Side-chain swaps in a minibinder for ribosome-binding factor A

The target was bacterial ribosome-binding factor A: MTNRTERIGRLMQEKIGALIVEGRIKDPRVNPFLSVTRVSVSRDLAWAEVYISTFKPEANLAKGVEGLQSAAGFIQSQLASLMKLRQTPRLRFHDDLSIKEGFEIVKKIEDLNHGHAEGQ

The starting minibinder was: MSEREKLEKEMVEVYEKAIEKLEKAIEAAEKGNKKAKKVIKILLNNLFFHMYLSGPVFIKRKENAEIIKRFMKAYREARRLLKQ

Structures and outcomes alike were computed, not measured, with the effect of each swap inferred from a predicted interface.

Step 1 was K24G+A28I+L47Y. Binder K24 had touched target V106 and formed a salt bridge with E110, while A28 met target I109 and L47 met target F55. Put simply, the swaps were predicted to make this binder stick far less tightly than the starting design. No reliable bound arrangement emerged, so the contacts offered no explanation, although glycine would remove the salt bridge and tends to destabilize helices.

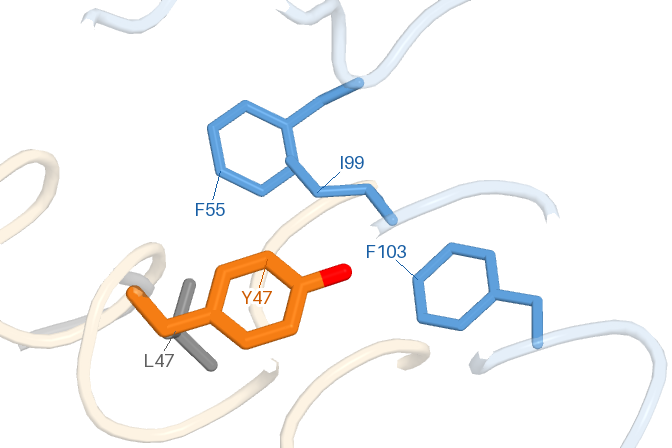
L47Y beside target F55, I99 and F103, with the old side chain gray, the new one orange and target residues blue. Only one of the repeated predictions is pictured each time, with dashes for its possible hydrogen bonds; the text counts only contacts that most of the models share.

Step 2 tried I42V+L43Q+N46H in the binder's second helix. I42 had rested on target S98 and I99, L43 on target F103, and N46 on target T37 and I99. The computed binding call was weaker than the start. Q43 hydrogen-bonded to the backbone of target S98 and I99, and H46 kept the old partners, but V42 only grazed S98. The new bonds may not have repaid the lost hydrophobic packing.

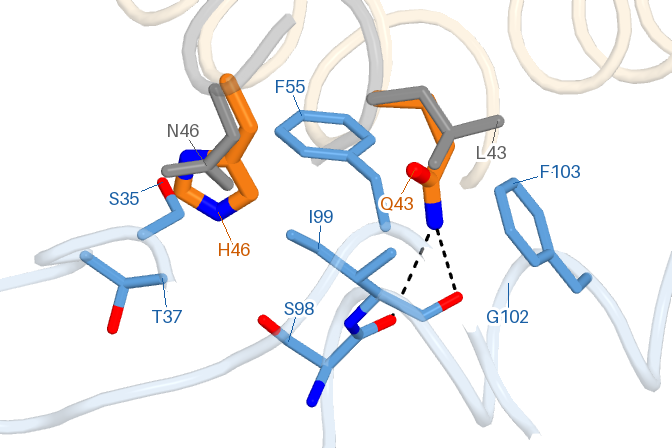
N46H and L43Q with target T37, S98, I99 and F103.

Step 3 was M11S+N46K+S54E. Binder M11 had covered target P32 and F33, N46 lay against target T37 and I99, and S54 met target V21. These swaps likely made a far poorer binder than the start, by prediction. S11 reached only F33, and although K46 and E54 kept their neighbours, both put charge beside hydrophobic side chains, a plausible cost.

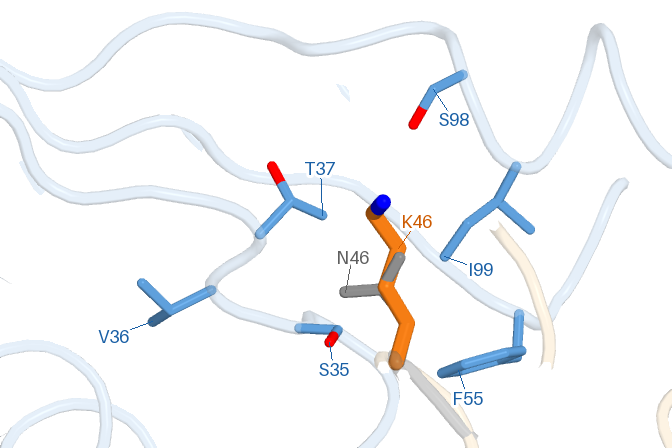
N46K near target T37, F55 and I99.

Step 4 paired N46Y+S54G, again changing the binder's contacts with target T37 and I99 and with target V21. For this variant, modelled binding probably deteriorated sharply from the start. The binder could not be placed with confidence. A ring at position 46 may have crowded the interface, or glycine may have loosened the helix.

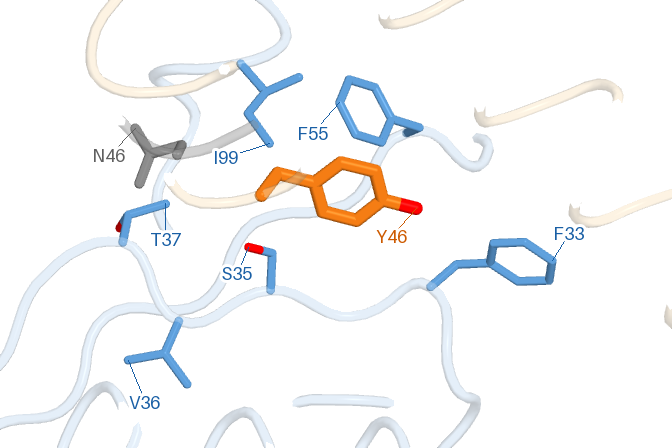
N46Y among target S35, T37, F55 and I99.

Step 5 combined E10I+A18F+N46F. Binder E10 had touched target F33 and paired with the charge of K56, binder A18 faced target F55, and N46 faced target T37 and I99. In short, the binder was predicted to hold far less tightly than at the start. Its position became uncertain, leaving the lost salt bridge and the bulk of two new rings as possible causes.

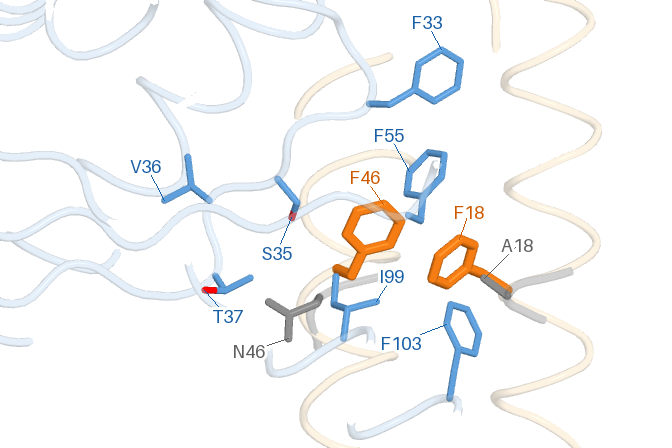
N46F and A18F around target T37, F55, I99 and F103.

Step 6 was K21Y+L47R. Binder K21 had lain across target F103 and V106 and made a salt bridge with E110, while L47 leaned on target F55. The predicted call was much weaker binding than the start. There was no dependable complex to inspect, but arginine may have been a poor fit where leucine had offered a compact hydrophobic surface.

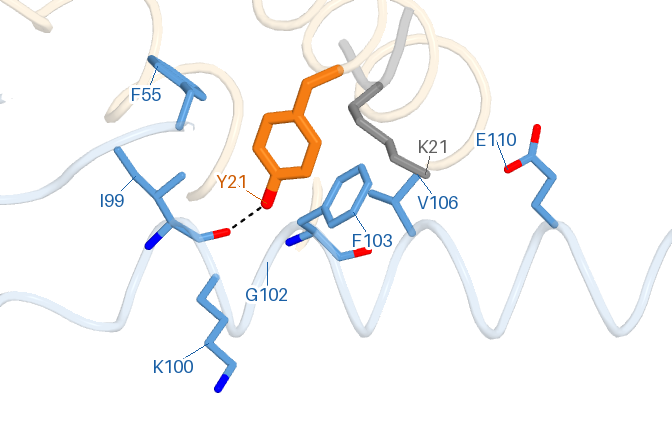
K21Y with target F103, V106 and E110.

Step 7 tried V39S+L47I+L53H. Binder V39 had touched target G102 and I105, L47 target F55, and L53 target G17. With these swaps the modelled design was likely a poorer binder than the start. S39 hydrogen-bonded to the backbone of target G102, H53 bonded to target E14, and I47 stayed on F55. However, binder I42, N46 and S54 lost touch with target I99, T37 and V21 respectively, suggesting a less snug second helix.

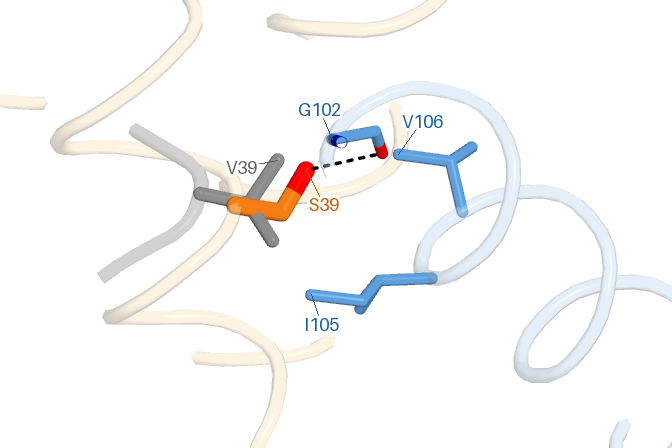
V39S beside target G102, I105 and V106.

Step 8 was L53F+F58Y. Binder L53 had sat over target G17, and F58 against target V21 and P32. For this pair, predicted binding probably deteriorated relative to the start. F53 shifted onto target E14 and A18, while Y58 kept its partners and added a hydrogen bond to the V21 backbone. The shallow surface at G17 may have suited leucine better than a ring, though neither swap was tested alone.

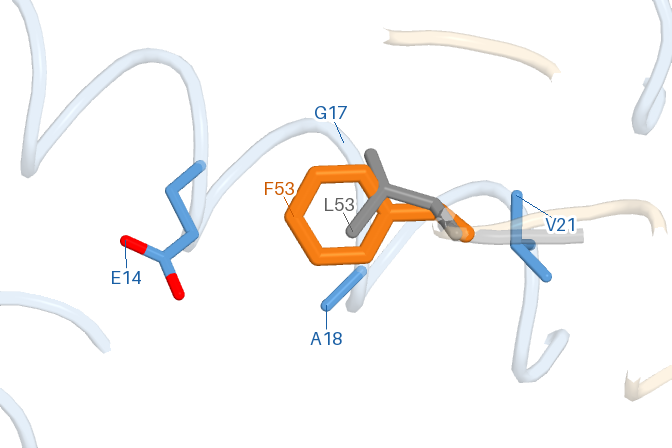
L53F facing target E14, G17, A18 and V21.

Step 9 paired A28L+L47M, at binder positions touching target I109 and F55 respectively. Put simply, the binder was expected to stick about as well as before, and the starting design stayed the best design so far. Both new side chains kept the same partners, suggesting that flexible hydrophobic residues were tolerated here without adding much.

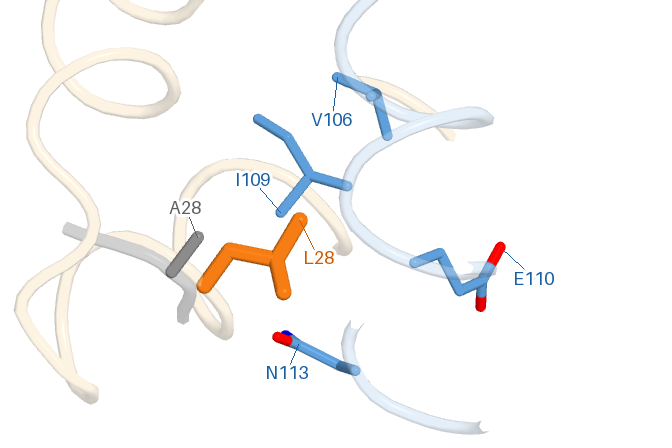
A28L near target V106, I109, E110 and N113.

Step 10 was K24Y+A25H+L53Y. Binder K24 had touched target V106 and formed a salt bridge with E110, A25 had just brushed V106, and L53 met target G17. Computed binding came out greatly weakened against the start. No trustworthy placement resulted. Losing the charge pair or fitting in three rings could each have been responsible.

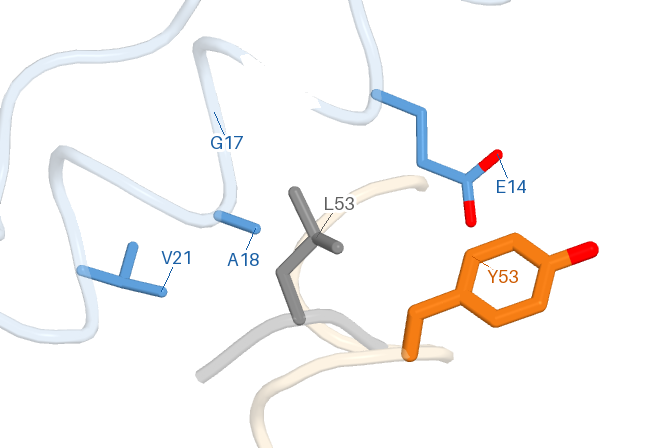
L53Y, laid onto the earlier design's pose, with target E14, G17, A18 and V21.

Step 11 combined N46L+V57P+F58E. Binder N46 had contacted target T37 and I99, V57 skimmed target V21 and E22, and F58 rested on target V21 and P32. The prediction pointed to a much poorer binder than the start. L46 added target F55, but P57 and E58 made no lasting contact, and binder H50 and L53 came off target V21 and G17. Proline or the loss of the ring may have unsettled this end of the helix.

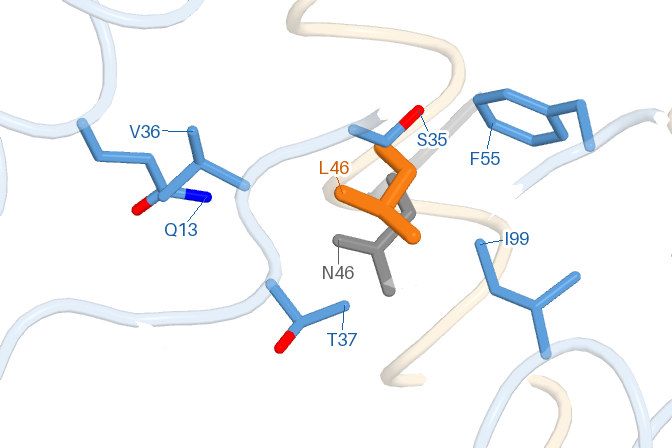
N46L among target S35, T37, F55 and I99.

Step 12 tried K24R+N33R+F58W. Binder K24 had engaged target V106 and E110, the loop residue N33 touched target I109, and F58 met target V21 and P32. For this variant, computed binding probably fell below the start. R24 kept the salt bridge, R33 traded I109 for a hydrogen bond to target N113, and W58 found no stable partner. The lost packing may have outweighed new contacts elsewhere, including binder N46 with target S35 and F55.

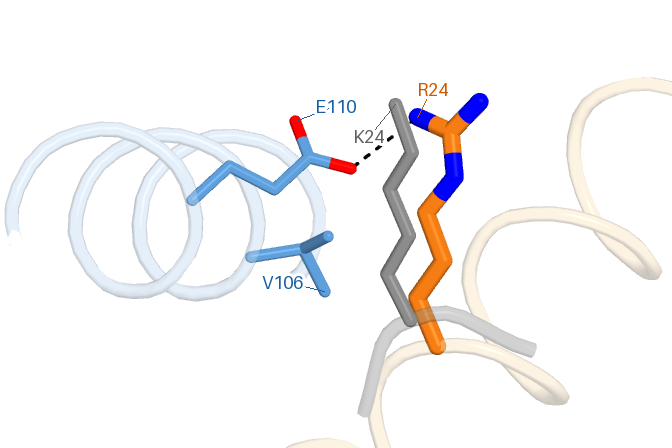
K24R beside target V106 and E110.

Step 13 was L7E+K35E. Binder L7 had covered target P32 and F33, while K35 scarcely reached target I105. In plain terms, the swaps were predicted to loosen the starting design's hold. E7 kept P32 but lost F33, E35 stayed marginal, and binder L53 and S54 left target G17 and V21. Glutamate was plausibly a poor cover for the proline and phenylalanine, despite new hydrogen bonds from binder N45 and N46.

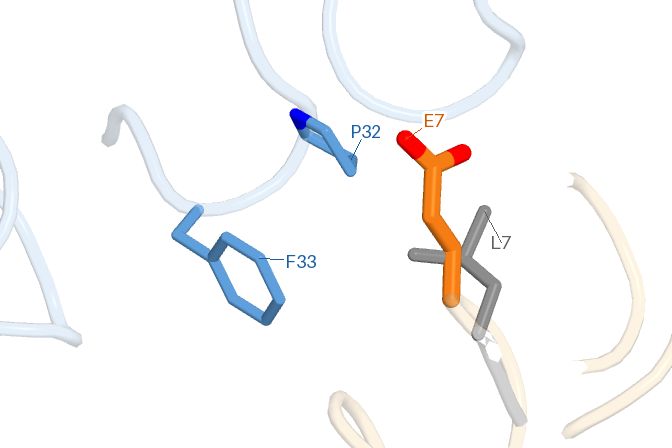
L7E next to target P32 and F33.

Step 14 paired K17Y+A28Y in the binder's first helix. K17 had made no consistent target contact, and A28 had touched target I109. The predicted binding call was improved over the start, and both swaps were carried forward as the best design so far. Y17 reached target P57 and F103, Y28 spanned target I109 and E110, and binder V39 gained target V106. The rings probably enlarged the buried surface, though their separate shares were unknown.

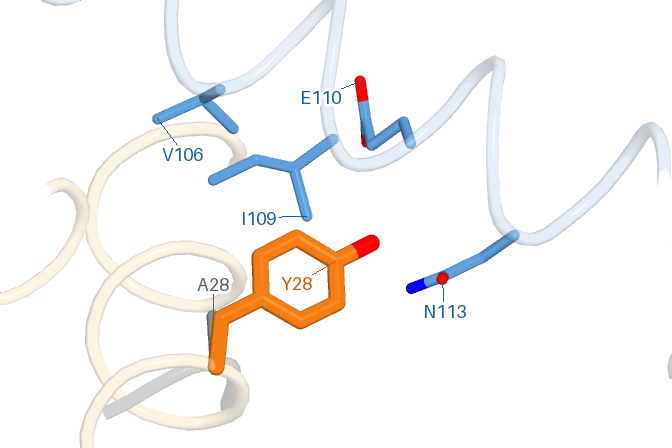
A28Y with target V106, I109, E110 and N113.

Step 15 applied Y28V+F49K+F58N to that design. Binder Y28 had lain on target I109 and E110, F49 on target Q13 and E14, and F58 on target V21 and P32. As modelled, this was likely a far poorer binder than the best design so far. V28 kept only I109, K49 merely grazed target Q13 and T37, and N58 had no steady partner. Binder H50 also lost its hydrogen bond to the target L34 backbone. Removing three rings probably stripped away too much packing.

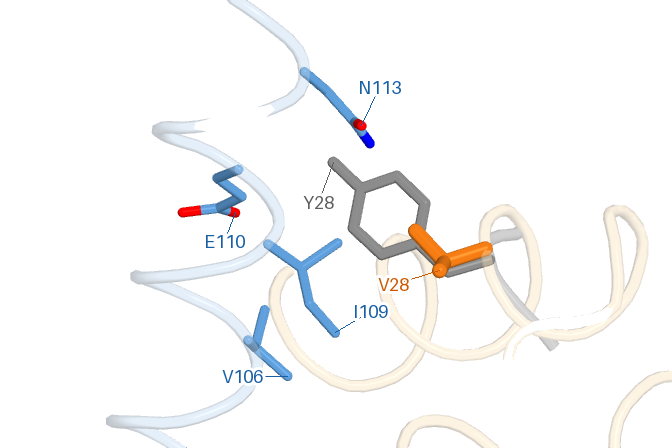
Y28V near target V106, I109 and E110.

Step 16 was K21T+L43F+E77K. Binder K21 had contacted target F103, V106 and E110, L43 touched F103, and E77 in the third helix had no regular target contact. For this variant, predicted binding probably improved on the best design so far, and all three swaps were kept. T21 held F103 and V106 without the salt bridge, F43 spread over target I99, G102 and F103, and K77 stayed unengaged. Fuller packing against the target helix was a plausible reason, but no swap was isolated.

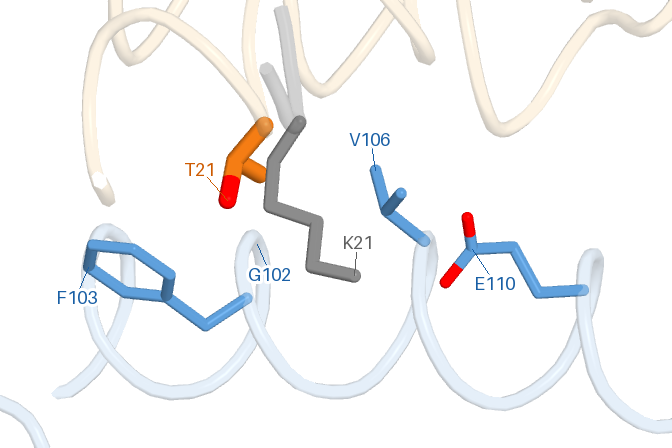
K21T beside target F103, V106 and E110.

Step 17 tried A18L+Y28F. Binder A18 had only brushed target F55 and F103, while Y28 lay on target I109 and E110. Put simply, this binder was predicted to stick far less tightly than the best design so far. L18 pressed on both target rings and F28 kept its partners, but binder H50 lost target V21 and its bond to the L34 backbone. The leucine may have shifted the binder, though the missing tyrosine hydroxyl could also have mattered.

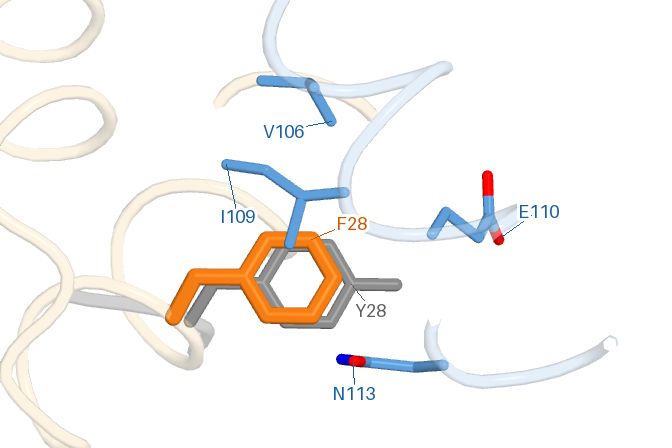
Y28F with target V106, I109, E110 and N113.

The best design overall came from step 16 and carried K17Y+K21T+A28Y+L43F+E77K. It had a confidently modelled interface and was predicted to bind far better than the start.

Its sequence was: MSEREKLEKEMVEVYEYAIETLEKAIEYAEKGNKKAKKVIKIFLNNLFFHMYLSGPVFIKRKENAEIIKRFMKAYRKARRLLKQ

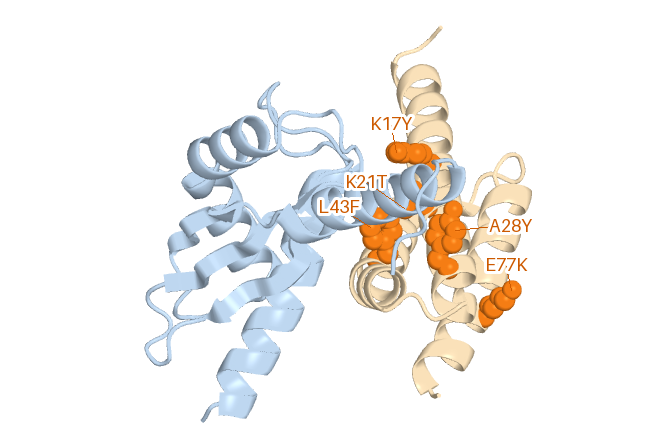
The final complex, with the target pale blue, the binder pale orange and side chains that differ from the start as orange spheres.

The predictions favored broad packing on and beside the target helix running from S98 to N113. Aromatic binder residues at 17, 28 and 43 supplied it, alongside hydrophobic V39 and I42. Threonine sufficed at binder position 21, while K24 retained a salt bridge to target E110. Around target P32, F33 and F55, the favored design kept hydrophobic L7, M11, V14 and L47, a small residue at 18, and E10 paired with target K56. Binder H50 hydrogen-bonded to the backbone of target P32 and L34, and binder F49 and L53 covered target Q13, E14, G17 and A18.

The predictions also favored leaving the binder's compact, polar N46 and aromatic F58 alone, although F58 was not among the final design's contacts. Every variant replacing either fared worse, as did those with a ring at binder position 53, more bulk at 18, or charge at 7 or 47. Because swaps always came in groups, these cautions remained inferences. Overall, the predictions favored extending hydrophobic contact without disturbing the existing fit, and new hydrogen bonds did not make up for lost packing.